# A nanobody against small, acid-soluble spore protein I

Our target was small, acid-soluble spore protein I from Bacillaceae. The site in question was a mostly helical surface, mixing hydrophobic side chains with polar and charged ones.

Here is the target: MNFNLRQAVLNNVTGSSQQQLEQTIVDAIQRNEEKMLPGLGVLFEVFWQHAEEQEKQHMLQTLETGLKQ

And here is the starting binder, a nanobody: EVQLVESGGGLVQPGGSLRLSCAASGFWSIFGALGWFRQAPGQEREFVALIRRKDGSTDYSDSARGRFTISRDNAKNTVYLQMNSLKPEDTGVYFCAATSPLAGGFDTDPLYWGQGTQVTVSS

In silico complex, binder last:
């Protein structure tokens, strides 16, 4: 954690539209490159910090279901 | 699928100028920074210049600073490298390159590469 990856990712994506975010997320998942995983984590952190409780619960239900399979 | 297509290379005399273009297909939003590397015969690829997609900030190698200018045209999804005061040591294949905004860095490990365009500077 010696260079500021969180801040670098945030600087790159701040101000993105929903469409731009979707394109970036889908590309990262489809490429399956390990070096993109921390960036996906930064996006998840932003979601968690800004989401309402109901949004968090729906996401947790989806994760729980996906992880049981 | 993402493709980067370079053009504008050629033969030029020392002191001359060339303008390279890199057209990006696909979604512009999947890039964090775009830029240029070059490779002389028998050498490793070396960084030349980059431009960040979001804010347009740039960085240059020491050999490029003052002589080369990187720019972009967002409407055309194109990045340009204006090369002035060319020297024989600038000869090589120039590659357009890009990385994801989720990877954080450009200059050590770009994820996307073009096929390259030849630049030859000779008298």
């Amino acid at each position: 954690m010696n260079f500021n990856l969180r801040q670098a990712v945030l600087n790159n994506v701040t101000g993105s539209s929903q469409q731009q975010l979707e394109q970036t997320i889908v590309d990262a998942i489809q490429r399956n490159e390990e070096k993109m995983l921390p960036g996906l984590g930064v996006l998840f952190e932003v979601f968690w910090q800004h989401a309402e409780e109901q949004e968090k619960q729906h996401m947790l239900q989806t994760l729980e279901t996906g992880l049981k399979q | 699928e993402v493709q980067l297509v370079e053009s504008g290379g050629g033969l030029v005399q020392p002191g001359g100028s060339l303008r390279l273009s890199c057209a990006a297909s696909g979604f512009w939003s999947i890039f964090g920074a775009l830029g240029w590397f070059r490779q002389a015969p028998g050498q490793e690829r070396e960084f030349v210049a980059l431009i960040r997609r979001k804010d347009g900030s740039t960085d240059y190698s020491d050999s490029a600073r003052g002589r080369f200018t990187i720019s972009r045209d967002n409407a055309k999804n194109t990045v340009y490298l204006q090369m002035n005061s060319l020297k024989p040591e600038d000869t090589g294949v120039y590659f357009c390159a890009a990385t994801s905004p989720l990877a954080g860095g450009f200059d050590t490990d770009p994820l996307y590469w073009g096929q390259g365009t030849q630049v030859t500077v000779s008298s």

All structures and binding effects here were computed, and would need experiments to confirm them. Numbering runs sequentially along each chain, without an antibody scheme. Each round modified the best design so far, the incumbent, beginning with a nanobody that could not be placed reliably on the target.

## Round 1: Val102 and Trp112

We began in the binder's CDR3 loop, with valine in place of Leu102 and tryptophan in place of Tyr112, neither of which had established contacts. What we saw was looser predicted binding. The pose stayed uncertain, and neither substitution could be blamed individually.

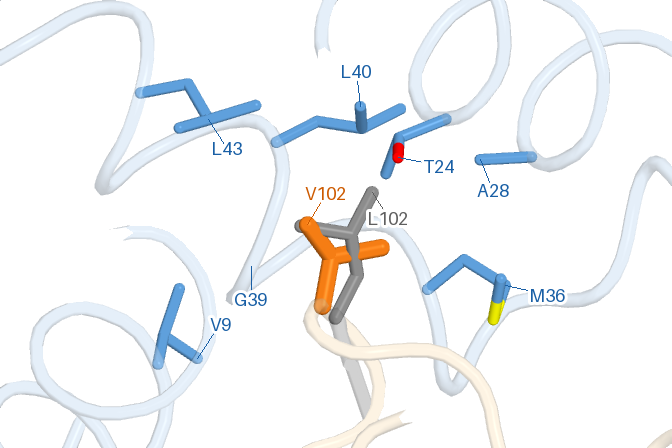
Valine (orange) in place of Leu102 (gray), with target residues including Thr24, Leu40 and Leu43 in blue. Throughout, dashed lines are the polar contacts of just the one model drawn; the text follows the consensus of the predictions, so the two can differ.

## Round 2: Trp102

Next came tryptophan in place of Leu102, exchanging a branched aliphatic side chain for a broad double ring. It was computed to be unfavorable for binding. Bulk may have been the trouble, but there was no dependable structure to check.

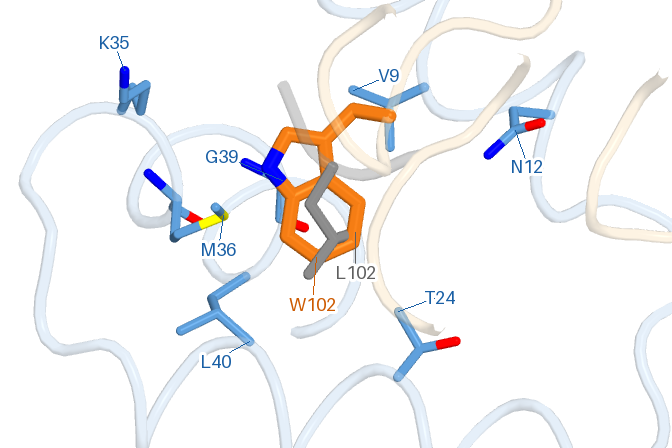
Tryptophan in place of Leu102, with target Val9, Met36 and Leu40.

## Round 3: Phe111 and Ser112

Phenylalanine in place of Leu111 and serine in place of Tyr112 added one aromatic ring and removed its neighbor. Predicted affinity stayed about level with the incumbent's. The placement remained unresolved, and we kept the starting design.

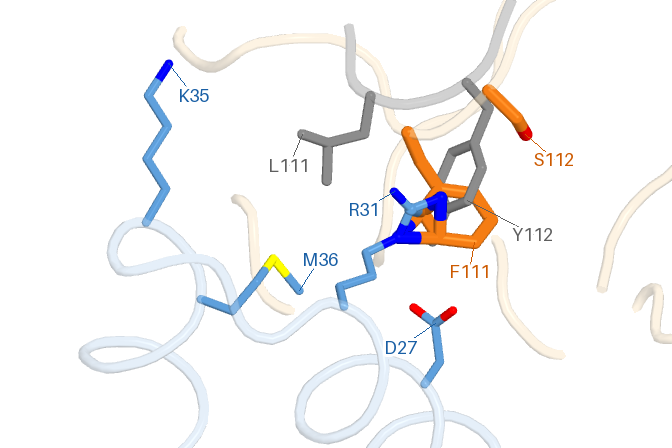
Phenylalanine and serine in place of Leu111 and Tyr112, with target Asp27, Arg31, Lys35 and Met36.

## Round 4: Ile101

Isoleucine in place of Pro101 released the backbone from proline's ring while keeping the position hydrophobic. The target was predicted to find this an essentially unchanged partner. No trustworthy contacts emerged, and proline stayed.

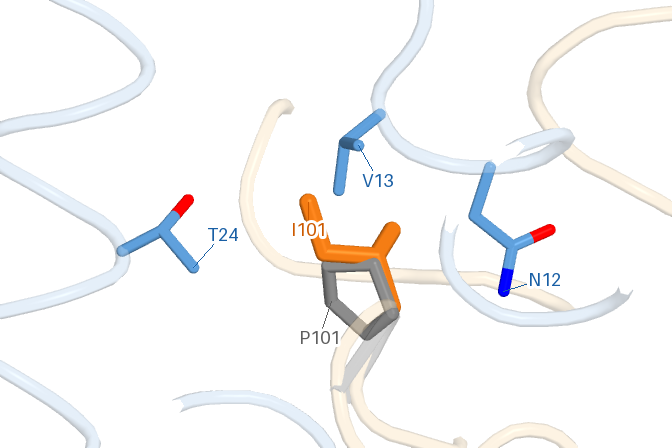
Isoleucine in place of Pro101, with target Asn12, Val13 and Thr24.

## Round 5: Phe112

Phenylalanine in place of Tyr112 removed only a hydroxyl group. This was expected to impair binding. With both poses uncertain, contacts could not explain why.

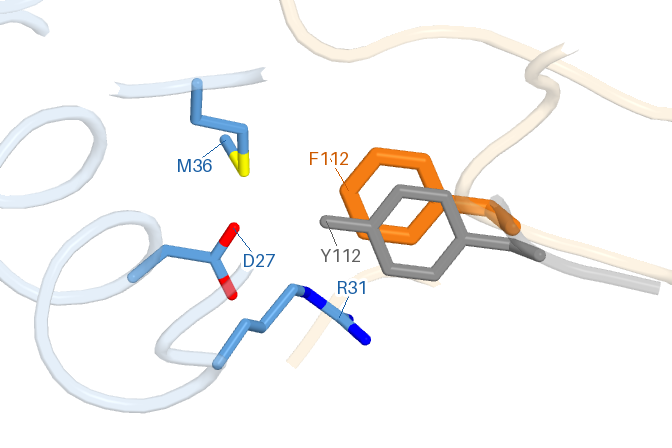
Phenylalanine in place of Tyr112, with target Asp27, Arg31 and Met36.

## Round 6: Ser111

Serine in place of Leu111, whose partners were likewise unknown, made a greasy position small and polar. We saw tighter predicted binding, and this became the incumbent.

A credible pose now appeared. Ser111 rested against target Arg31, hydrogen-bonded to it through the backbone, and also bonded to target Glu33. A small hydroxyl-bearing residue probably suited this charged patch better than leucine had.

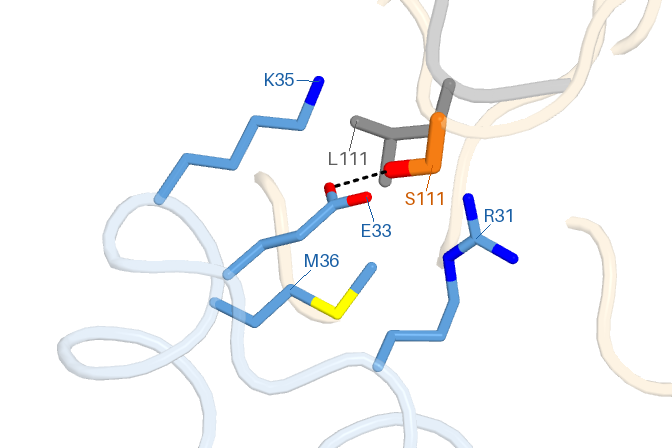
Serine in place of Leu111, with target Arg31, Glu33, Lys35 and Met36.

## Round 7: Thr101 and His112

Now came threonine in place of Pro101 and histidine in place of Tyr112. The proline had lain against target Asn12, Val13 and Thr24, with a backbone hydrogen bond to Asn12. The tyrosine had bonded to target Asp27 and leaned on Arg31.

The pair was predicted to be unfavorable for binding, and the pose became unreliable. Perhaps the shorter histidine could not reach Asp27, though threonine may have contributed.

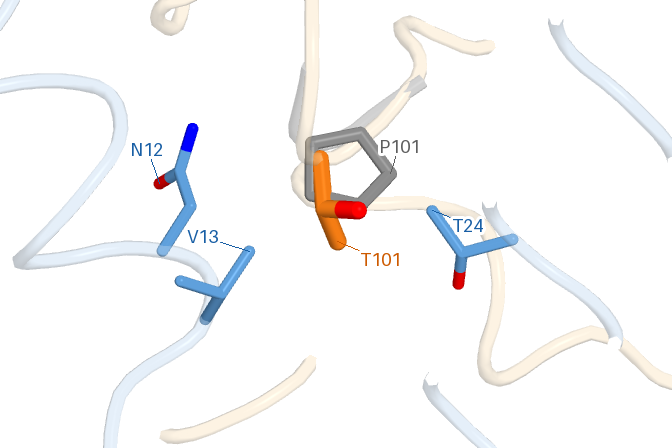
Threonine in place of Pro101, with target Asn12, Val13 and Thr24.

## Round 8: His29 and Gln102

This round put histidine in place of Ser29, in CDR1, and glutamine in place of Leu102. The serine had only grazed target Gln20 and Gln23, whereas the leucine had nestled among target Thr24, Gly39, Leu40 and Leu43.

Predicted affinity fell sharply, and no clear pose survived. A polar amide in that largely hydrophobic patch was a plausible cause, although it was never tested alone.

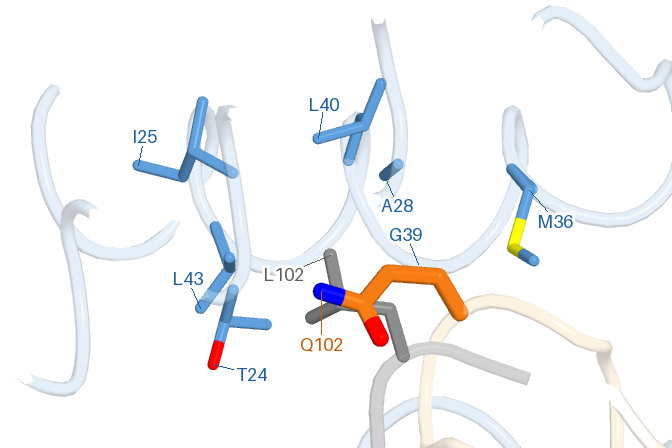
Glutamine in place of Leu102, with target Thr24, Gly39, Leu40 and Leu43.

## Round 9: Tyr102 and Tyr111

Tyrosine in place of both Leu102 and Ser111 altered the contacts with that same patch and with target Arg31 and Glu33. The target was predicted to find this a far looser partner. The binder could no longer be placed with confidence, and either ring might have been too large for its spot.

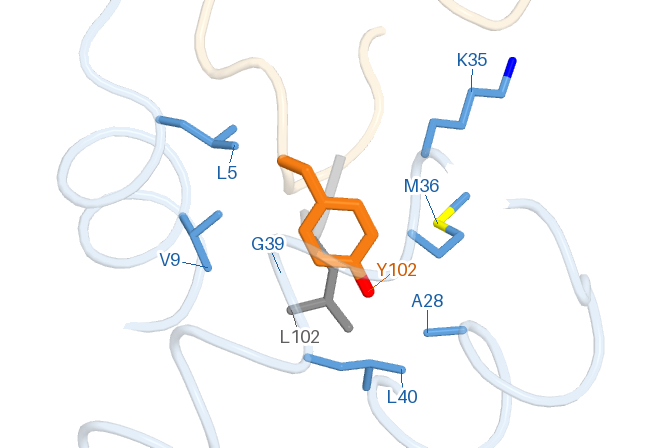
Tyrosine in place of Leu102, with target Met36, Gly39 and Leu40.

## Round 10: Ser54 and Trp101

Serine in place of Lys54, in CDR2, accompanied tryptophan in place of Pro101. The lysine had hydrogen-bonded to the backbone of target Asn11 and Thr14, flanking the proline's partners Asn12 and Val13.

Together they were expected to impair binding. The pose was uncertain, so lost reach at position 54 and crowding at 101 both remained possible explanations.

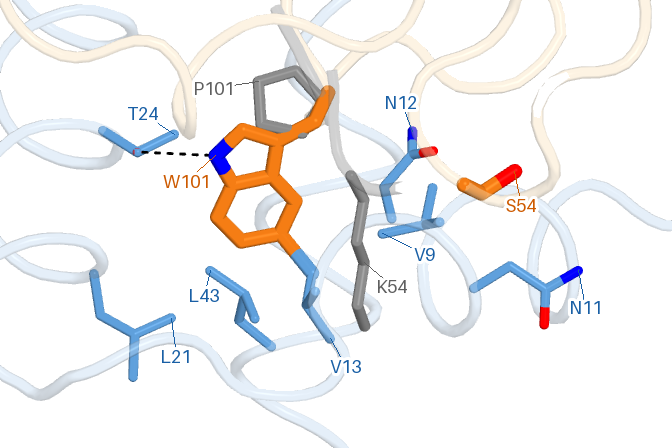
Tryptophan and serine in place of Pro101 and Lys54, with target Asn11, Asn12, Val13 and Thr24.

## Round 11: Ser101

Serine in place of Pro101 changed only the residue lying against target Asn12, Val13 and Thr24. We saw roughly steady predicted binding, and the incumbent stayed.

The pose, however, moved, leaving Ser101 just brushing target Lys35. Binder Leu102 left target Leu40, and binder Ser111 lost its bonds to Arg31 and Glu33. Meanwhile, binder Trp28 settled against target Asp27, Arg31 and Glu33, perhaps compensating. A similar outcome thus concealed a different interface.

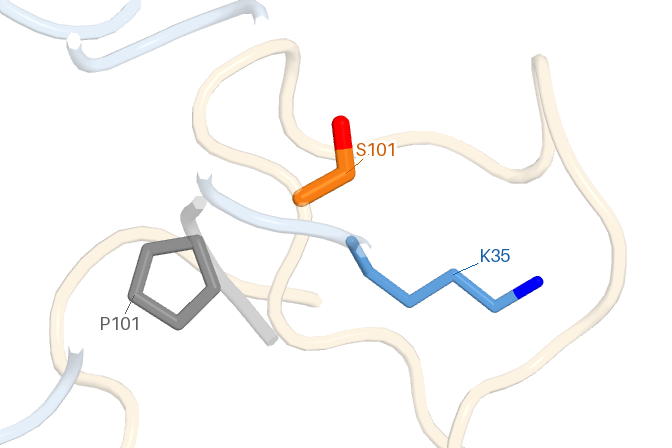
Serine in place of Pro101, with target Lys35 and the old binder laid onto the new pose.

## Round 12: Tyr101 and Ile104

Next we had tyrosine in place of Pro101 and isoleucine in place of Gly104. The proline had adjoined target Asn12, Val13 and Thr24, while the glycine had skimmed target Phe3, Leu5, Ala8, Val9 and Asn12.

The combination was computed to be unfavorable for binding. It gave no reliable pose, and added bulk at either position could have been responsible.

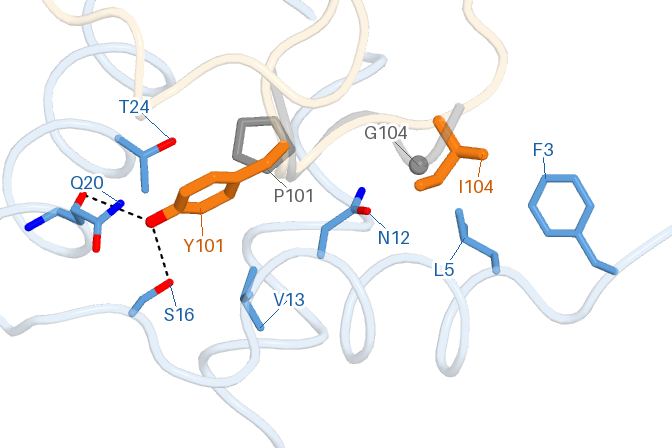
Tyrosine and isoleucine in place of Pro101 and Gly104, with target Phe3, Leu5, Asn12 and Val13.

## Round 13: Val101 and Leu103

Valine in place of Pro101, again at target Asn12, Val13 and Thr24, came with leucine in place of Ala103, which had scarcely reached target Leu5 and Lys35. Predicted affinity rose, and both substitutions were carried forward.

Val101 preserved the proline's contacts. Leu103 lay against target Lys35 and made a backbone hydrogen bond to Asn12, while binder Ser29 settled onto target Gln20. Modestly sized aliphatic side chains may have filled this surface better, but neither substitution could claim the credit alone.

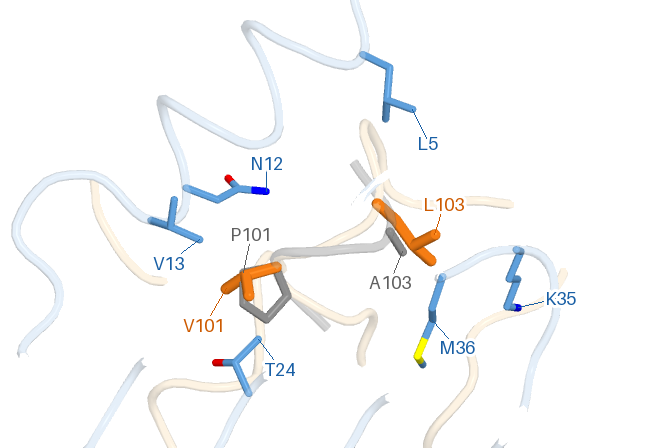
Valine and leucine in place of Pro101 and Ala103, with target Asn12, Val13, Thr24 and Lys35.

## Round 14: Val104

Valine in place of Gly104 added a side chain where there had been only glancing contact with target Phe3, Leu5 and Ala8. The target was predicted to find this a looser partner.

Yet Val104 pressed against target Leu5 and Ala8, and binder Leu103 reached target Met36. These added contacts did not explain the loss. Possibly the loop needed a backbone shape that glycine adopts more easily.

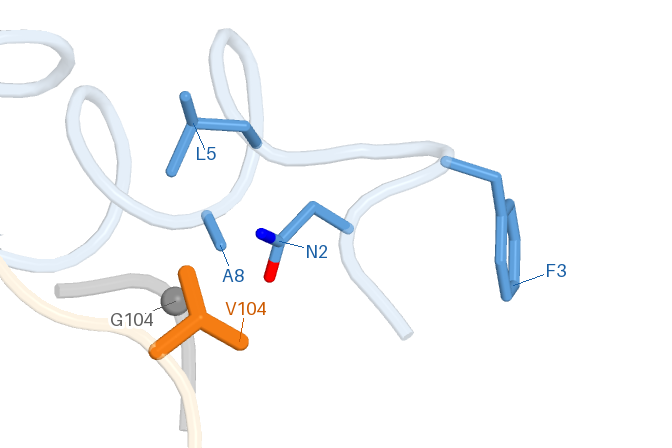
Valine in place of Gly104, with target Asn2, Phe3, Leu5 and Ala8.

## Round 15: Gln29 and Val104

Valine in place of Gly104 returned alongside glutamine in place of Ser29, which by now touched target Gln20 and hydrogen-bonded to Gln23. The pair was expected to impair binding.

Gln29 kept the Gln20 contact but lost the bond, and Val104 again met target Leu5 and Ala8. Binder Phe27 gained target Gln19 and Gln20, and binder Ile30 gained Thr24, but binder Val101 no longer nestled against Asn12. Losing glycine may again have been the cost.

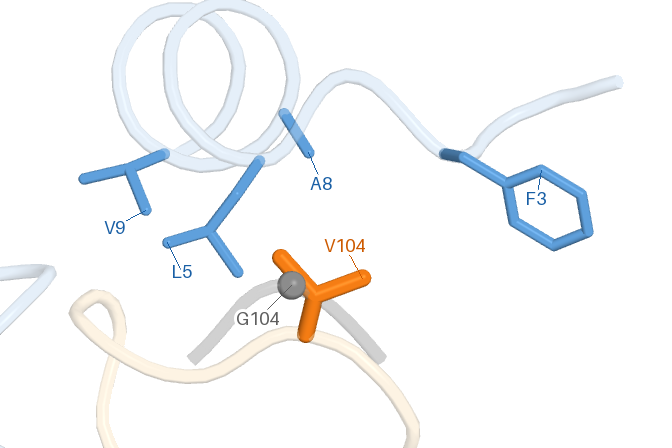
Valine in place of Gly104, with target Phe3, Leu5, Ala8 and Val9.

## Round 16: Tyr33 and His100

Here we had tyrosine in place of Ala33, a CDR1 residue without lasting target contact, and histidine in place of Ser100, which had touched target Met36. We saw tighter predicted binding, and this became the incumbent.

His100 fitted against target Thr24, Ala28 and Met36, hydrogen-bonding to Asp27 and the Thr24 backbone. Binder Arg52 gained bonds to target Asn12 and the Asn11 backbone. Binder Leu103 gained Met36 but lost its bond to Asn12, and binder Asp109 lost a salt bridge to target Lys35.

Histidine's ring can both pack and hydrogen-bond, which plausibly suited this mixed surface. Tyr33 made no persistent contact, though an indirect contribution could not be excluded.

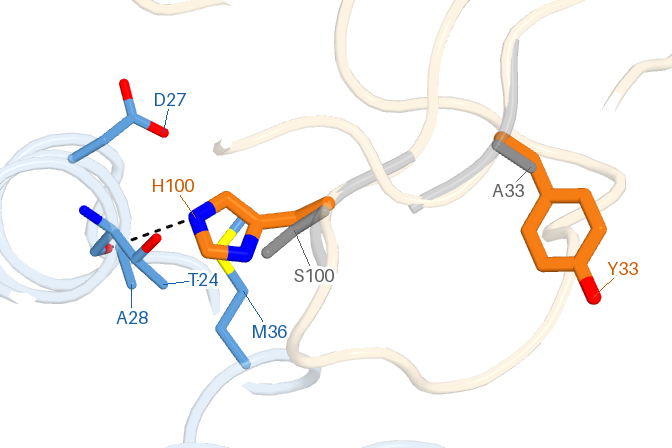
Histidine and tyrosine in place of Ser100 and Ala33, with target Thr24, Asp27, Ala28 and Met36.

## Round 17: Lys104

Lysine in place of Gly104 changed a residue whose backbone now bonded to target Asn12. Predicted affinity fell steeply relative to the incumbent.

Lys104 lay against target Phe3 and Ala8, and the Asn12 bond passed to binder Leu103. Binder Asp107 also lost its salt bridge with target Lys35. Placing a charge beside hydrophobic residues probably compounded the loss of glycine.

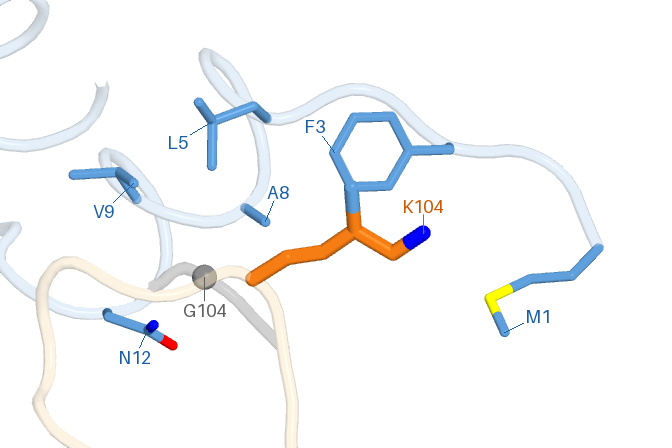
Lysine in place of Gly104, with target Phe3, Ala8 and Asn12.

## Round 18: Gln32 and Val100

Glutamine in place of Gly32, which had no consistent target partner, came with valine in place of His100, which had engaged target Thr24, Asp27, Ala28 and Met36. The pair was computed to be strongly unfavorable for binding.

The pose became uncertain. Valine's side chain could not supply histidine's hydrogen bonds, a likely cost, although glutamine might also have disturbed CDR1.

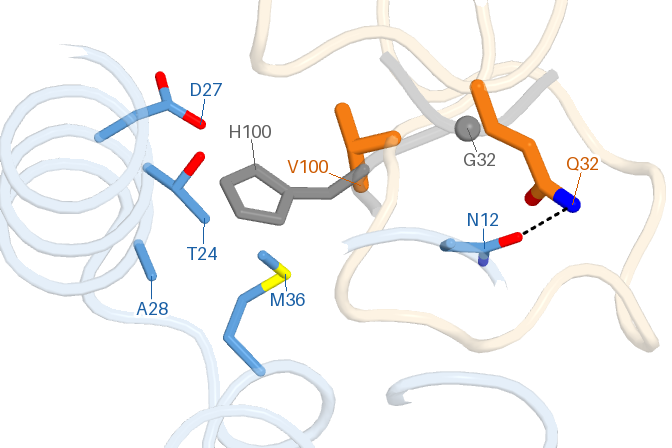
Valine and glutamine in place of His100 and Gly32, with target Thr24, Asp27, Ala28 and Met36.

## The resulting design and what the target wanted

The best design was that of round 16: EVQLVESGGGLVQPGGSLRLSCAASGFWSIFGYLGWFRQAPGQEREFVALIRRKDGSTDYSDSARGRFTISRDNAKNTVYLQMNSLKPEDTGVYFCAATHVLLGGFDTDPSYWGQGTQVTVSS

It carried Tyr33, His100, Val101, Leu103 and Ser111, and was predicted to bind far better than the starting nanobody, with moderate confidence in the modelled interface.

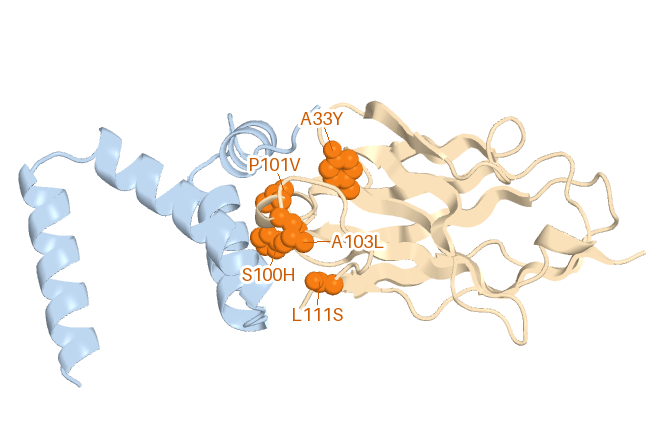
The final complex, with the target pale blue, the binder pale orange and side chains differing from the start as orange spheres.

So what did this target want? The predictions favored an interface centered on CDR3. Its core was a histidine at 100 bonding to target Thr24 and Asp27, followed by aliphatic residues: valine at 101 against target Val13, leucine at 102 against Leu40 and Leu43, and leucine at 103 against Lys35 and Met36. Glycine at 104 completed the stretch.

Around that core, they favored polar contacts. Binder Ser111 and Tyr112 met the target's charged patch of Asp27, Arg31 and Glu33, and binder Asp107 paired with target Lys35. From the other loops, Ser29 bonded to target Gln23, while the long side chains of Arg52 and Lys54 reached the target backbone around Asn11.

The predictions went against every design that replaced Leu102 or Gly104, even when contacts were added. Large aromatics at 101 and the loss of His100 also looked worth avoiding, though that evidence came only from paired substitutions.